# Designing a nanobody against a YpeB-like protein

The target is a peptidase YpeB-like protein from Arenicella, possibly a single domain of it.

Target sequence: MKHLNTLAAASSLLVATLAPIHSAQAAEVSSAGQAISICKEKAQIAHPDYKMSKSTKIREKRGVYNITLKVITEAENIKAYCKVTKDGEVSYAKA

Starting nanobody, numbered sequentially rather than by an antibody scheme: QVQLQESGGGLVQAGGSLRLSCAASGSIGSDPLTTWYRQAPGKQREWVATMFDDGEKYYASSVEGRFTLSRDNAKNTVYLQMNSLKPEDTAVYYCNLFDDDGNYWGQGTQVTVSS

Here is the predicted structure of the unmutated complex.
Amino acid sequence: MKHLNTLAAASSLLVATLAPIHSAQAAEVSSAGQAISICKEKAQIAHPDYKMSKSTKIREKRGVYNITLKVITEAENIKAYCKVTKDGEVSYAKA
Amino acid sequence: QVQLQESGGGLVQAGGSLRLSCAASGSIGSDPLTTWYRQAPGKQREWVATMFDDGEKYYASSVEGRFTLSRDNAKNTVYLQMNSLKPEDTAVYYCNLFDDDGNYWGQGTQVTVSS
Repeated sequence: MKHLNTLAAASSLLVATLAPIHSAQAAEVSSAGQAISICKEKAQIAHPDYKMSKSTKIREKRGVYNITLKVITEAENIKAYCKVTKDGEVSYAKA
Repeated sequence: QVQLQESGGGLVQAGGSLRLSCAASGSIGSDPLTTWYRQAPGKQREWVATMFDDGEKYYASSVEGRFTLSRDNAKNTVYLQMNSLKPEDTAVYYCNLFDDDGNYWGQGTQVTVSS
């Protein structure tokens, strides 16, 4: 389940350079595990003192995932809500 | 409202063991998780270990393999078994309980590991 990447164009001048700024090329989100992984990445970005997180609830309807995370940081435990659409759009907010 | 009582701290020689207890009283809400934090003099608080309601356990890398969480649901108590203790484990250990209704802290218990 990966993407690829669009690579940085900094490689040599050998060949045409990728155009890294194309519109979002996110892969379709097709599983709960994929959605949870995306939400955990958002939690890591949102909380600089992040240690780990675990999904404690997930509801899926027509490829749209509503995820509750409990997030452990150095300072405190946090409940967060995360919504992931099948197109890979994510919203993340502390409860 | 939940109240937490830590116990089991004390003075121990390096290489020794202690078991900390975090006993919860009052009305525990849904989906509780219990976390141990510690704070050494002059340092910021650090995460030690967390047990989720389903029994999954997670540990900081500095203690993994030496510290073990367990619980007794009949007593509403979570234990932290600390083996192979080192002087750098010296700290006040705090229990935190986080459920869907609130975030609760104990007063802490001192652990001192002498070389």

All structures and outcomes below were computed by a prediction model, and none was measured.

## 1. Position 52

With tyrosine in place of Phe52 in CDR2, the mutant came out behind the starting design in the prediction. Phenylalanine had rested against the target's Met52, Lys54 and Ile72. Tyrosine gained a hydrogen bond to the backbone of target Lys70 but left Met52, a trade that may not have paid. Phe52 stayed.

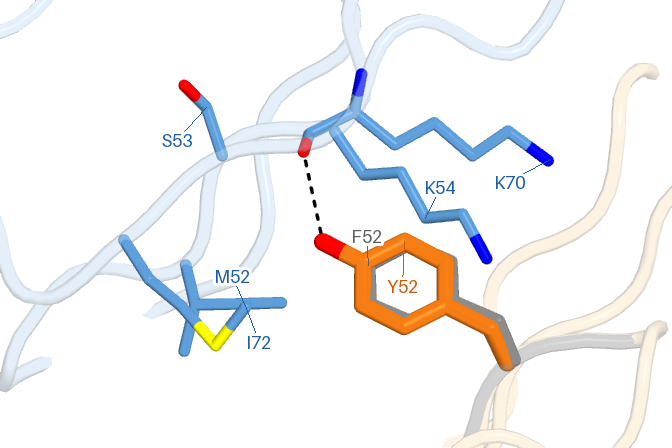
Tyrosine (orange) in place of Phe52 (gray), with target Met52, Lys54, Lys70 and Ile72 in blue. Each close-up shows one of several predicted models, with close polar atoms joined by dashes; the text follows the consensus of the predictions, so the two can differ.

## 2. Position 96

Leucine in place of Asn96 in CDR3 was computed to be favorable. A hydrogen bond to the target's Asn77 gave way to packing against the same residue, and framework Arg45 settled against target Ala75. The original bond was evidently dispensable, and this mutant became the parent.

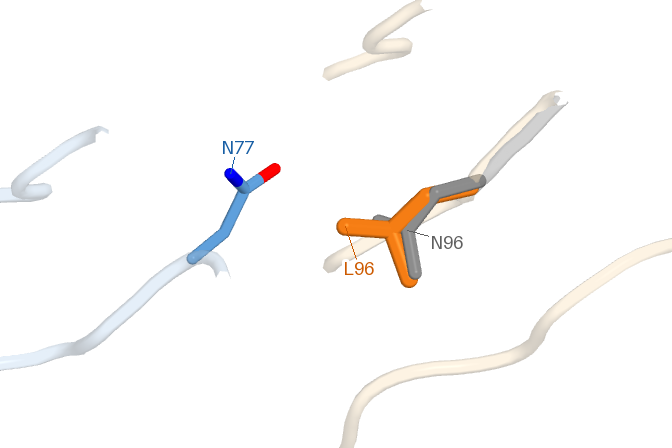
Leucine in place of Asn96, with target Asn77.

## 3. Positions 31 and 33

Serine in place of Asp31 and isoleucine in place of Leu33, both in CDR1, gave a much poorer predicted binder. Aspartate had hydrogen-bonded to the target's Thr56 and formed a salt bridge with Lys70, whereas serine only grazed Lys70. Isoleucine, which branches closer to the backbone than leucine, kept target Lys70 but lost Ile72 and Asn77. Either edit could have been responsible, and both were dropped.

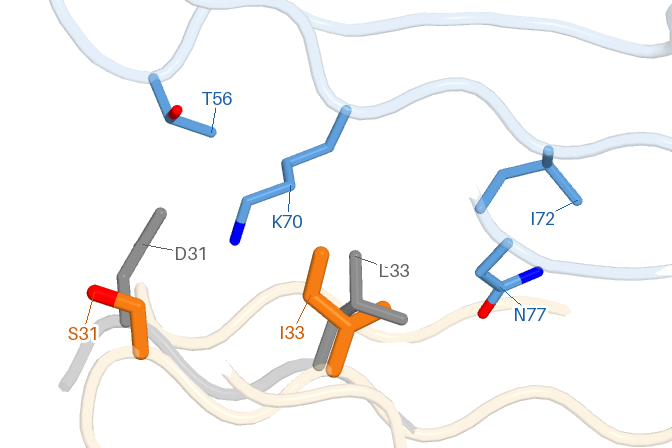
Serine in place of Asp31 and isoleucine in place of Leu33, with target Thr56, Lys70, Ile72 and Asn77.

## 4. Positions 30 and 98

A mutant with glutamate in place of Ser30 in CDR1 and leucine in place of Phe98 in CDR3 came out ahead in the prediction. Serine had made no lasting contact, but glutamate formed a salt bridge with the target's Lys57, as did the binder's Asp100. Meanwhile, binder Asp31 gave up its hydrogen bond to Thr56 and its salt bridge to Lys70. Leucine covered the same target residues as phenylalanine: Lys70, Asn77, Ile78 and Lys79. Charge pairing, a closer fit or both may have helped, and the two edits entered the parent together.

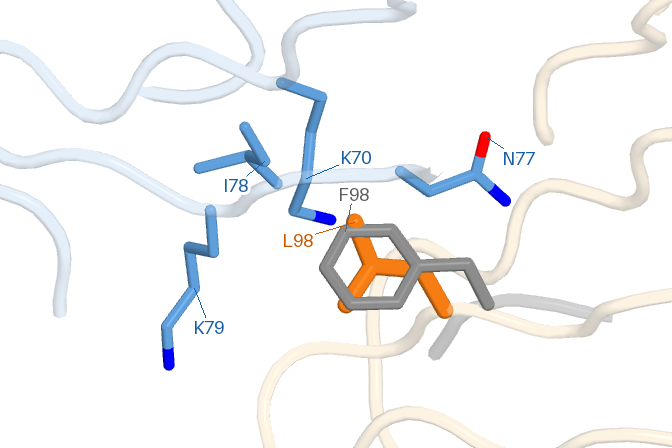
Leucine in place of Phe98, with target Lys70, Asn77, Ile78 and Lys79.

## 5. Positions 58 and 98

Isoleucine in place of Tyr58 in CDR2, together with valine in place of Leu98, was far inferior by the score. Tyrosine had lain against the target's Met52, and leucine against Lys70 and Asn77 to Lys79. The smaller replacements may have left gaps, but the mutant could not be placed reliably on the target, so its contacts offered no explanation. The parent stood.

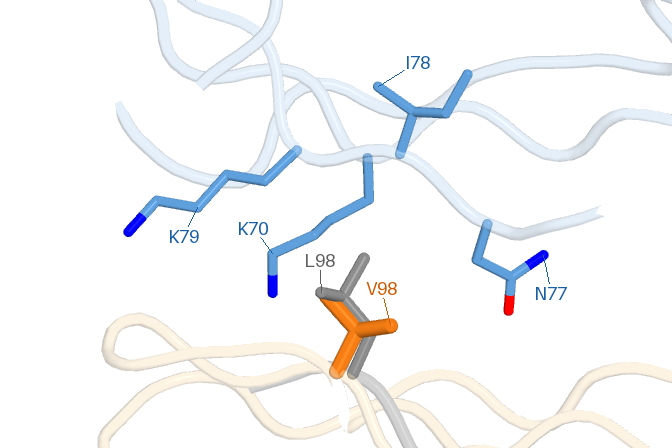
Valine in place of Leu98, with target Lys70, Asn77, Ile78 and Lys79.

## 6. Positions 52 and 58

Tryptophan in place of Phe52 and asparagine in place of Tyr58 left the prediction about level. In this parent, phenylalanine touched the target's Met52 and Lys54; the larger ring also reached Ser53, Lys70 and Ile72. Asparagine maintained tyrosine's contact with target Met52. Framework Glu46 drew near target Glu74, however, and repulsion may have offset the wider packing. Neither edit was adopted.

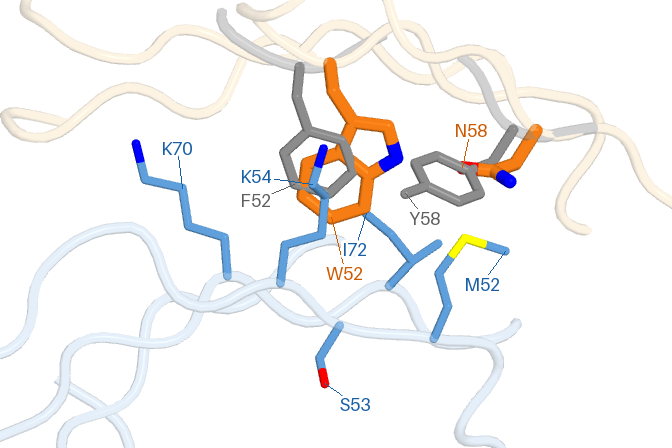
Tryptophan in place of Phe52 and asparagine in place of Tyr58, with target Met52, Ser53, Lys54, Lys70 and Ile72.

## 7. Position 99

Histidine in place of Asp99 in CDR3 was computed to be unfavorable. Aspartate had only brushed the target's Lys70 and Lys79, and histidine made no stable contact. Yet the binder's Glu30 and Asp100 lost their salt bridges to target Lys57, and Leu98 left target Ile78. Asp99, which was retained, may support the loop's shape or attract the lysines from a distance.

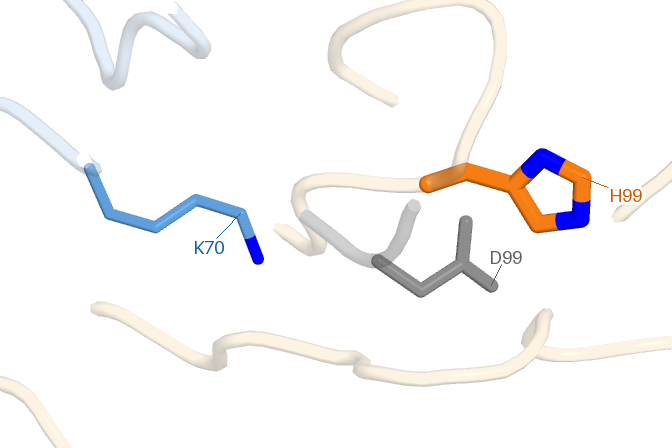
Histidine in place of Asp99, with target Lys70.

## 8. Position 31

The mutant with histidine in place of Asp31 was a poorer predicted binder. The backbone hydrogen bond to the target's Lys70 survived, but binder Glu30 and Asp100 again parted from target Lys57. Removing an acid near these lysines may have reduced the attraction, though the direct contact did not reveal the cause. The parent kept Asp31.

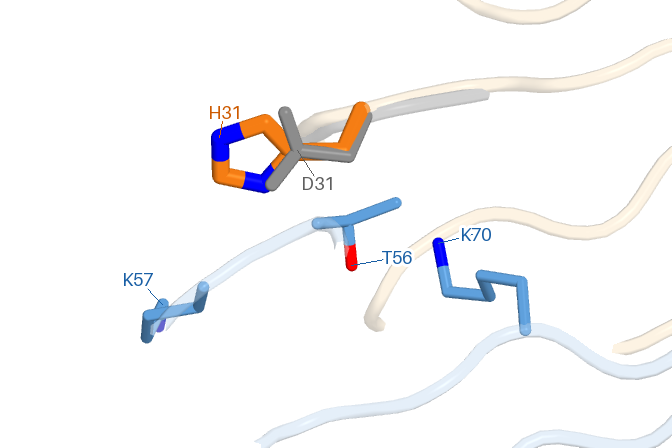
Histidine in place of Asp31, with target Thr56, Lys57 and Lys70.

## 9. Position 52

On its own, tryptophan in place of Phe52 scored about the same as the parent. The ring again added the target's Ser53, Lys70 and Ile72, and framework Trp47 gained backbone hydrogen bonding to target Glu74. Against this, binder Glu46 approached Glu74 and the Glu30 salt bridge disappeared. The edit was set aside. The similar result in mutant 6 suggested that asparagine at position 58 had mattered little there.

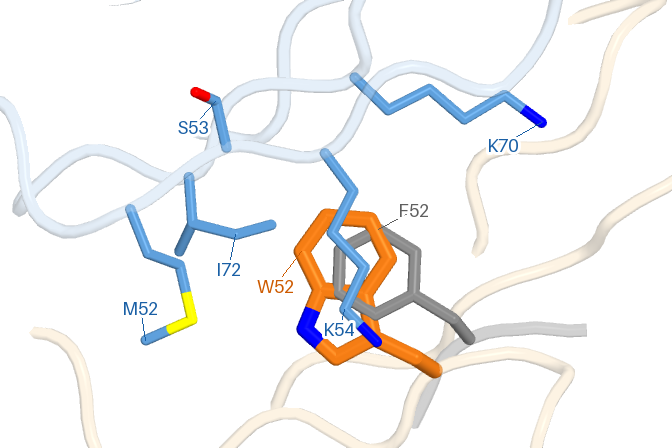
Tryptophan in place of Phe52, with target Met52, Ser53, Lys54, Lys70 and Ile72.

## 10. Positions 31 and 98

With asparagine in place of Asp31 and phenylalanine in place of Leu98, the design fell far behind in the prediction. Both new residues kept their predecessors' contacts, although binder Glu30 lost target Lys57 and binder Leu33 lost target Asn77. The missing charge or the bulkier ring could have contributed, but the contacts hardly accounted for so large a drop. Both edits were discarded.

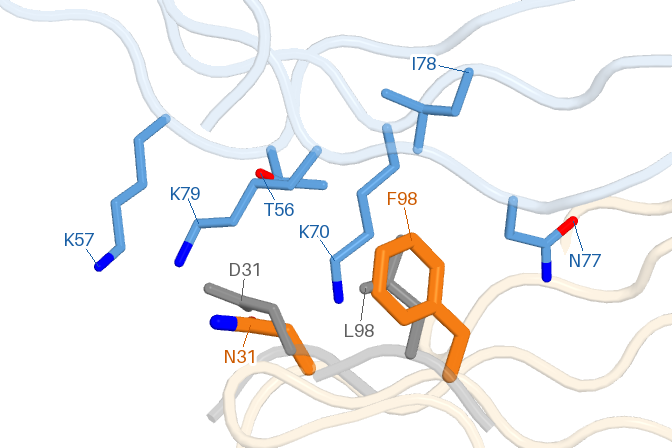
Asparagine in place of Asp31 and phenylalanine in place of Leu98, with target Thr56, Lys57, Lys70 and Asn77 to Lys79.

## 11. Positions 31 and 58

Glutamate in place of Asp31 and serine in place of Tyr58 were together computed to be strongly unfavorable. Glutamate preserved the charge and the backbone bond to the target's Lys70, and added contacts with Thr56 and Lys57. Serine scarcely reached target Met52, which tyrosine and asparagine had both packed against. That loss was a plausible cause, but the longer acid could also have fitted poorly. The parent was unchanged.

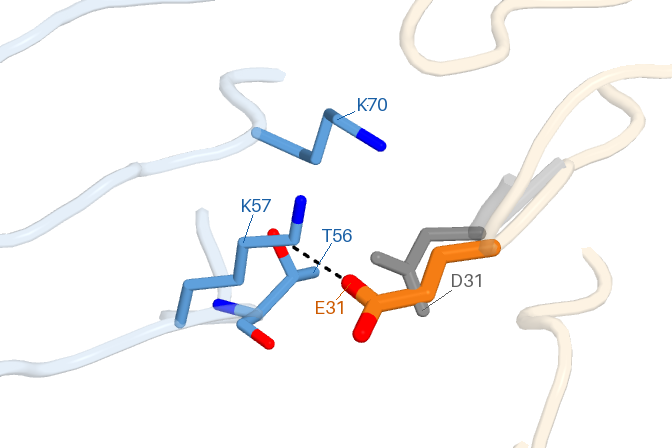
Glutamate in place of Asp31, with target Thr56, Lys57 and Lys70.

## 12. Positions 56 and 99

Lysine in place of Glu56 in CDR2, with glutamate in place of Asp99, made a far poorer predicted binder. The first edit replaced a salt bridge to the target's Lys54 with a positive charge that would be expected to repel it. Glu99 lost aspartate's faint contacts, and the binder's salt bridges to target Lys57 vanished. The charge reversal was not tested alone, so its share was uncertain. Neither edit was kept.

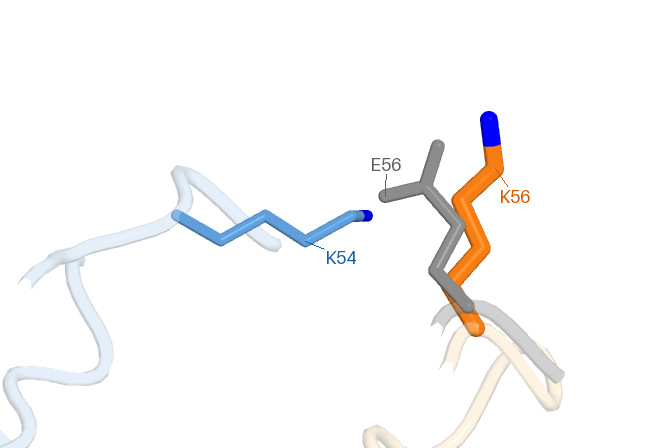
Lysine in place of Glu56, with target Lys54.

## 13. Positions 52 and 96

Tryptophan in place of Phe52 and threonine in place of Leu96 proved superior by the score. Tryptophan spread across the target as before, and binder Glu30 again let go of target Lys57. Leu96 had been only skimming the target's Asn77, whereas threonine hydrogen-bonded to it, and framework Tyr37 gained a bond to Asn77's backbone. Because tryptophan alone had been neutral, the gain probably came from threonine or from the combination. Asparagine had also bonded to Asn77, so shape may have mattered as well as polarity. This mutant became the parent.

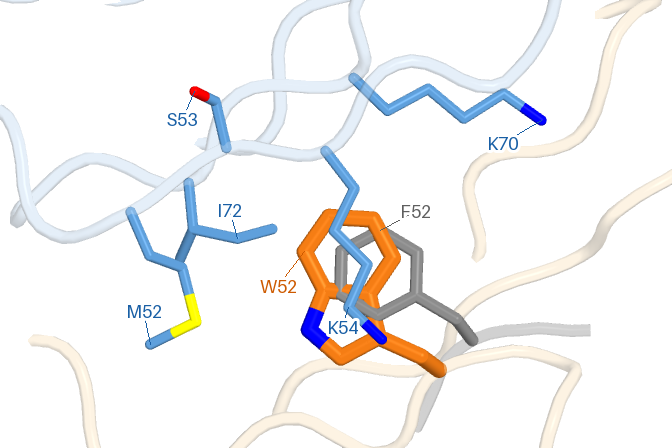
Tryptophan in place of Phe52, with target Met52, Ser53, Lys54, Lys70 and Ile72.

## 14. Positions 32 and 98

The prediction put serine in place of Pro32 in CDR1, combined with alanine in place of Leu98, far behind the parent. Neither residue at position 32 held a contact with the target. Alanine reached only target Asn77, leaving Lys70, Ile78 and Lys79. Lost packing was a likely cause, though removing proline could also have loosened CDR1. Both edits were dropped.

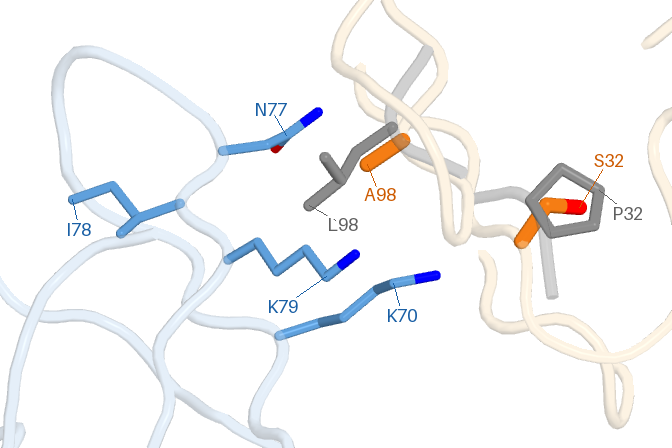
Serine in place of Pro32 and alanine in place of Leu98, with target Lys70, Asn77, Ile78 and Lys79.

## 15. Position 33

Tryptophan in place of Leu33 was greatly inferior by the score. It still touched the target's Lys70 and Ile72 but missed Asn77, and binder Asp100 lost its salt bridge to Lys70. Isoleucine had also missed Asn77, suggesting that this site suited leucine's particular shape. Leu33 remained.

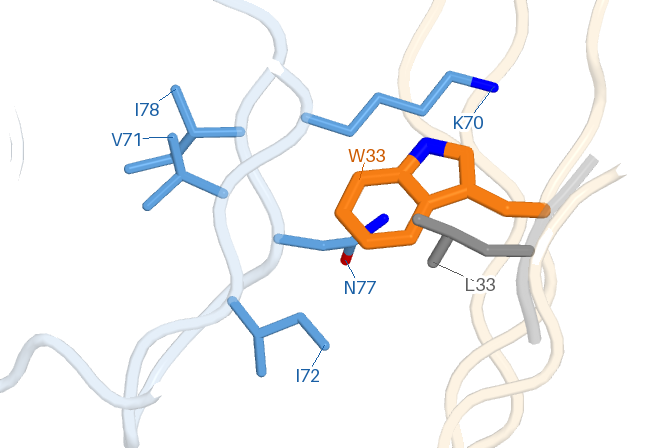
Tryptophan in place of Leu33, with target Lys70, Ile72 and Asn77.

## 16. Position 98

With arginine in place of Leu98, the mutant was a poorer predicted binder. It packed against the same target residues, so the contacts alone did not explain the decline. Arginine's positive charge was probably unwelcome beside the target's Lys70 and Lys79. The parent kept leucine.

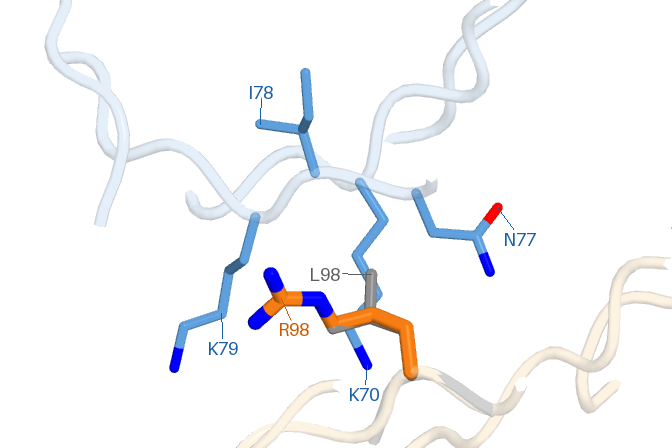
Arginine in place of Leu98, with target Lys70, Asn77, Ile78 and Lys79.

## 17. Positions 97 and 99

Aspartate in place of Leu97 and glutamate in place of Asp99, both in CDR3, came out behind in the prediction. Aspartate lost leucine's slight contact with the target's Asn77, and glutamate brushed Lys79 but no longer Lys70. Binder Asp100 also lost its salt bridge to Lys70, and binder Leu33 left Asn77. Either edit may have shifted the loop, and neither was carried forward.

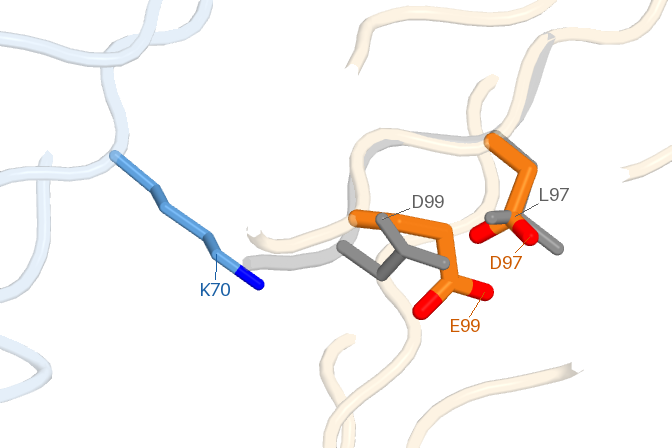
Aspartate in place of Leu97 and glutamate in place of Asp99, with target Lys70.

## The final design

Mutant 13 was the best overall, carrying Glu30, Trp52, Thr96 and Leu98. It was a far better predicted binder than the starting design, with a confidently modelled interface.

Final sequence: QVQLQESGGGLVQAGGSLRLSCAASGSIGEDPLTTWYRQAPGKQREWVATMWDDGEKYYASSVEGRFTLSRDNAKNTVYLQMNSLKPEDTAVYYCTLLDDDGNYWGQGTQVTVSS

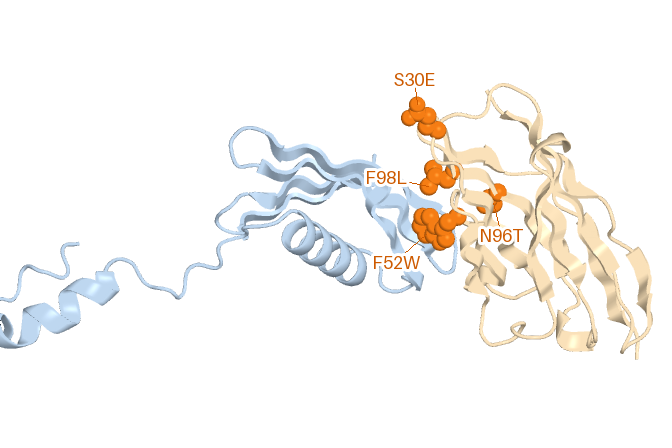
The final complex, with the target pale blue, the binder pale orange and the side chains that differ from the start as orange spheres.

## What this target wants from a binder

The predictions favored leucine at binder positions 33 and 98, against the target strands bearing Lys70, Ile72 and Asn77 to Lys79. Phenylalanine or tryptophan suited position 52, and position 58 appeared to need a side chain that reached target Met52. Threonine at 96, alongside Trp52, joined the binder's Thr35 and Tyr37 in hydrogen bonding to target Asn77. Framework Tyr37, Arg45 and Trp47 held the target's Glu74 to Glu76 loop, though they were never varied.

The lysine-rich surface was modelled to pair with binder acids: Asp54 and Glu56 with Lys54, and Asp100 with Lys57 and Lys70. Aspartate was also preferred at 31 and 99, despite its sparse contacts there. Glu30's contribution remained uncertain, since its salt bridge was absent from the final model.

The predictions argued against positive charge beside the target's lysines, tyrosine at 52 and tryptophan at 33. Mutants with valine or alanine at 98 also fared badly, although each carried a second edit.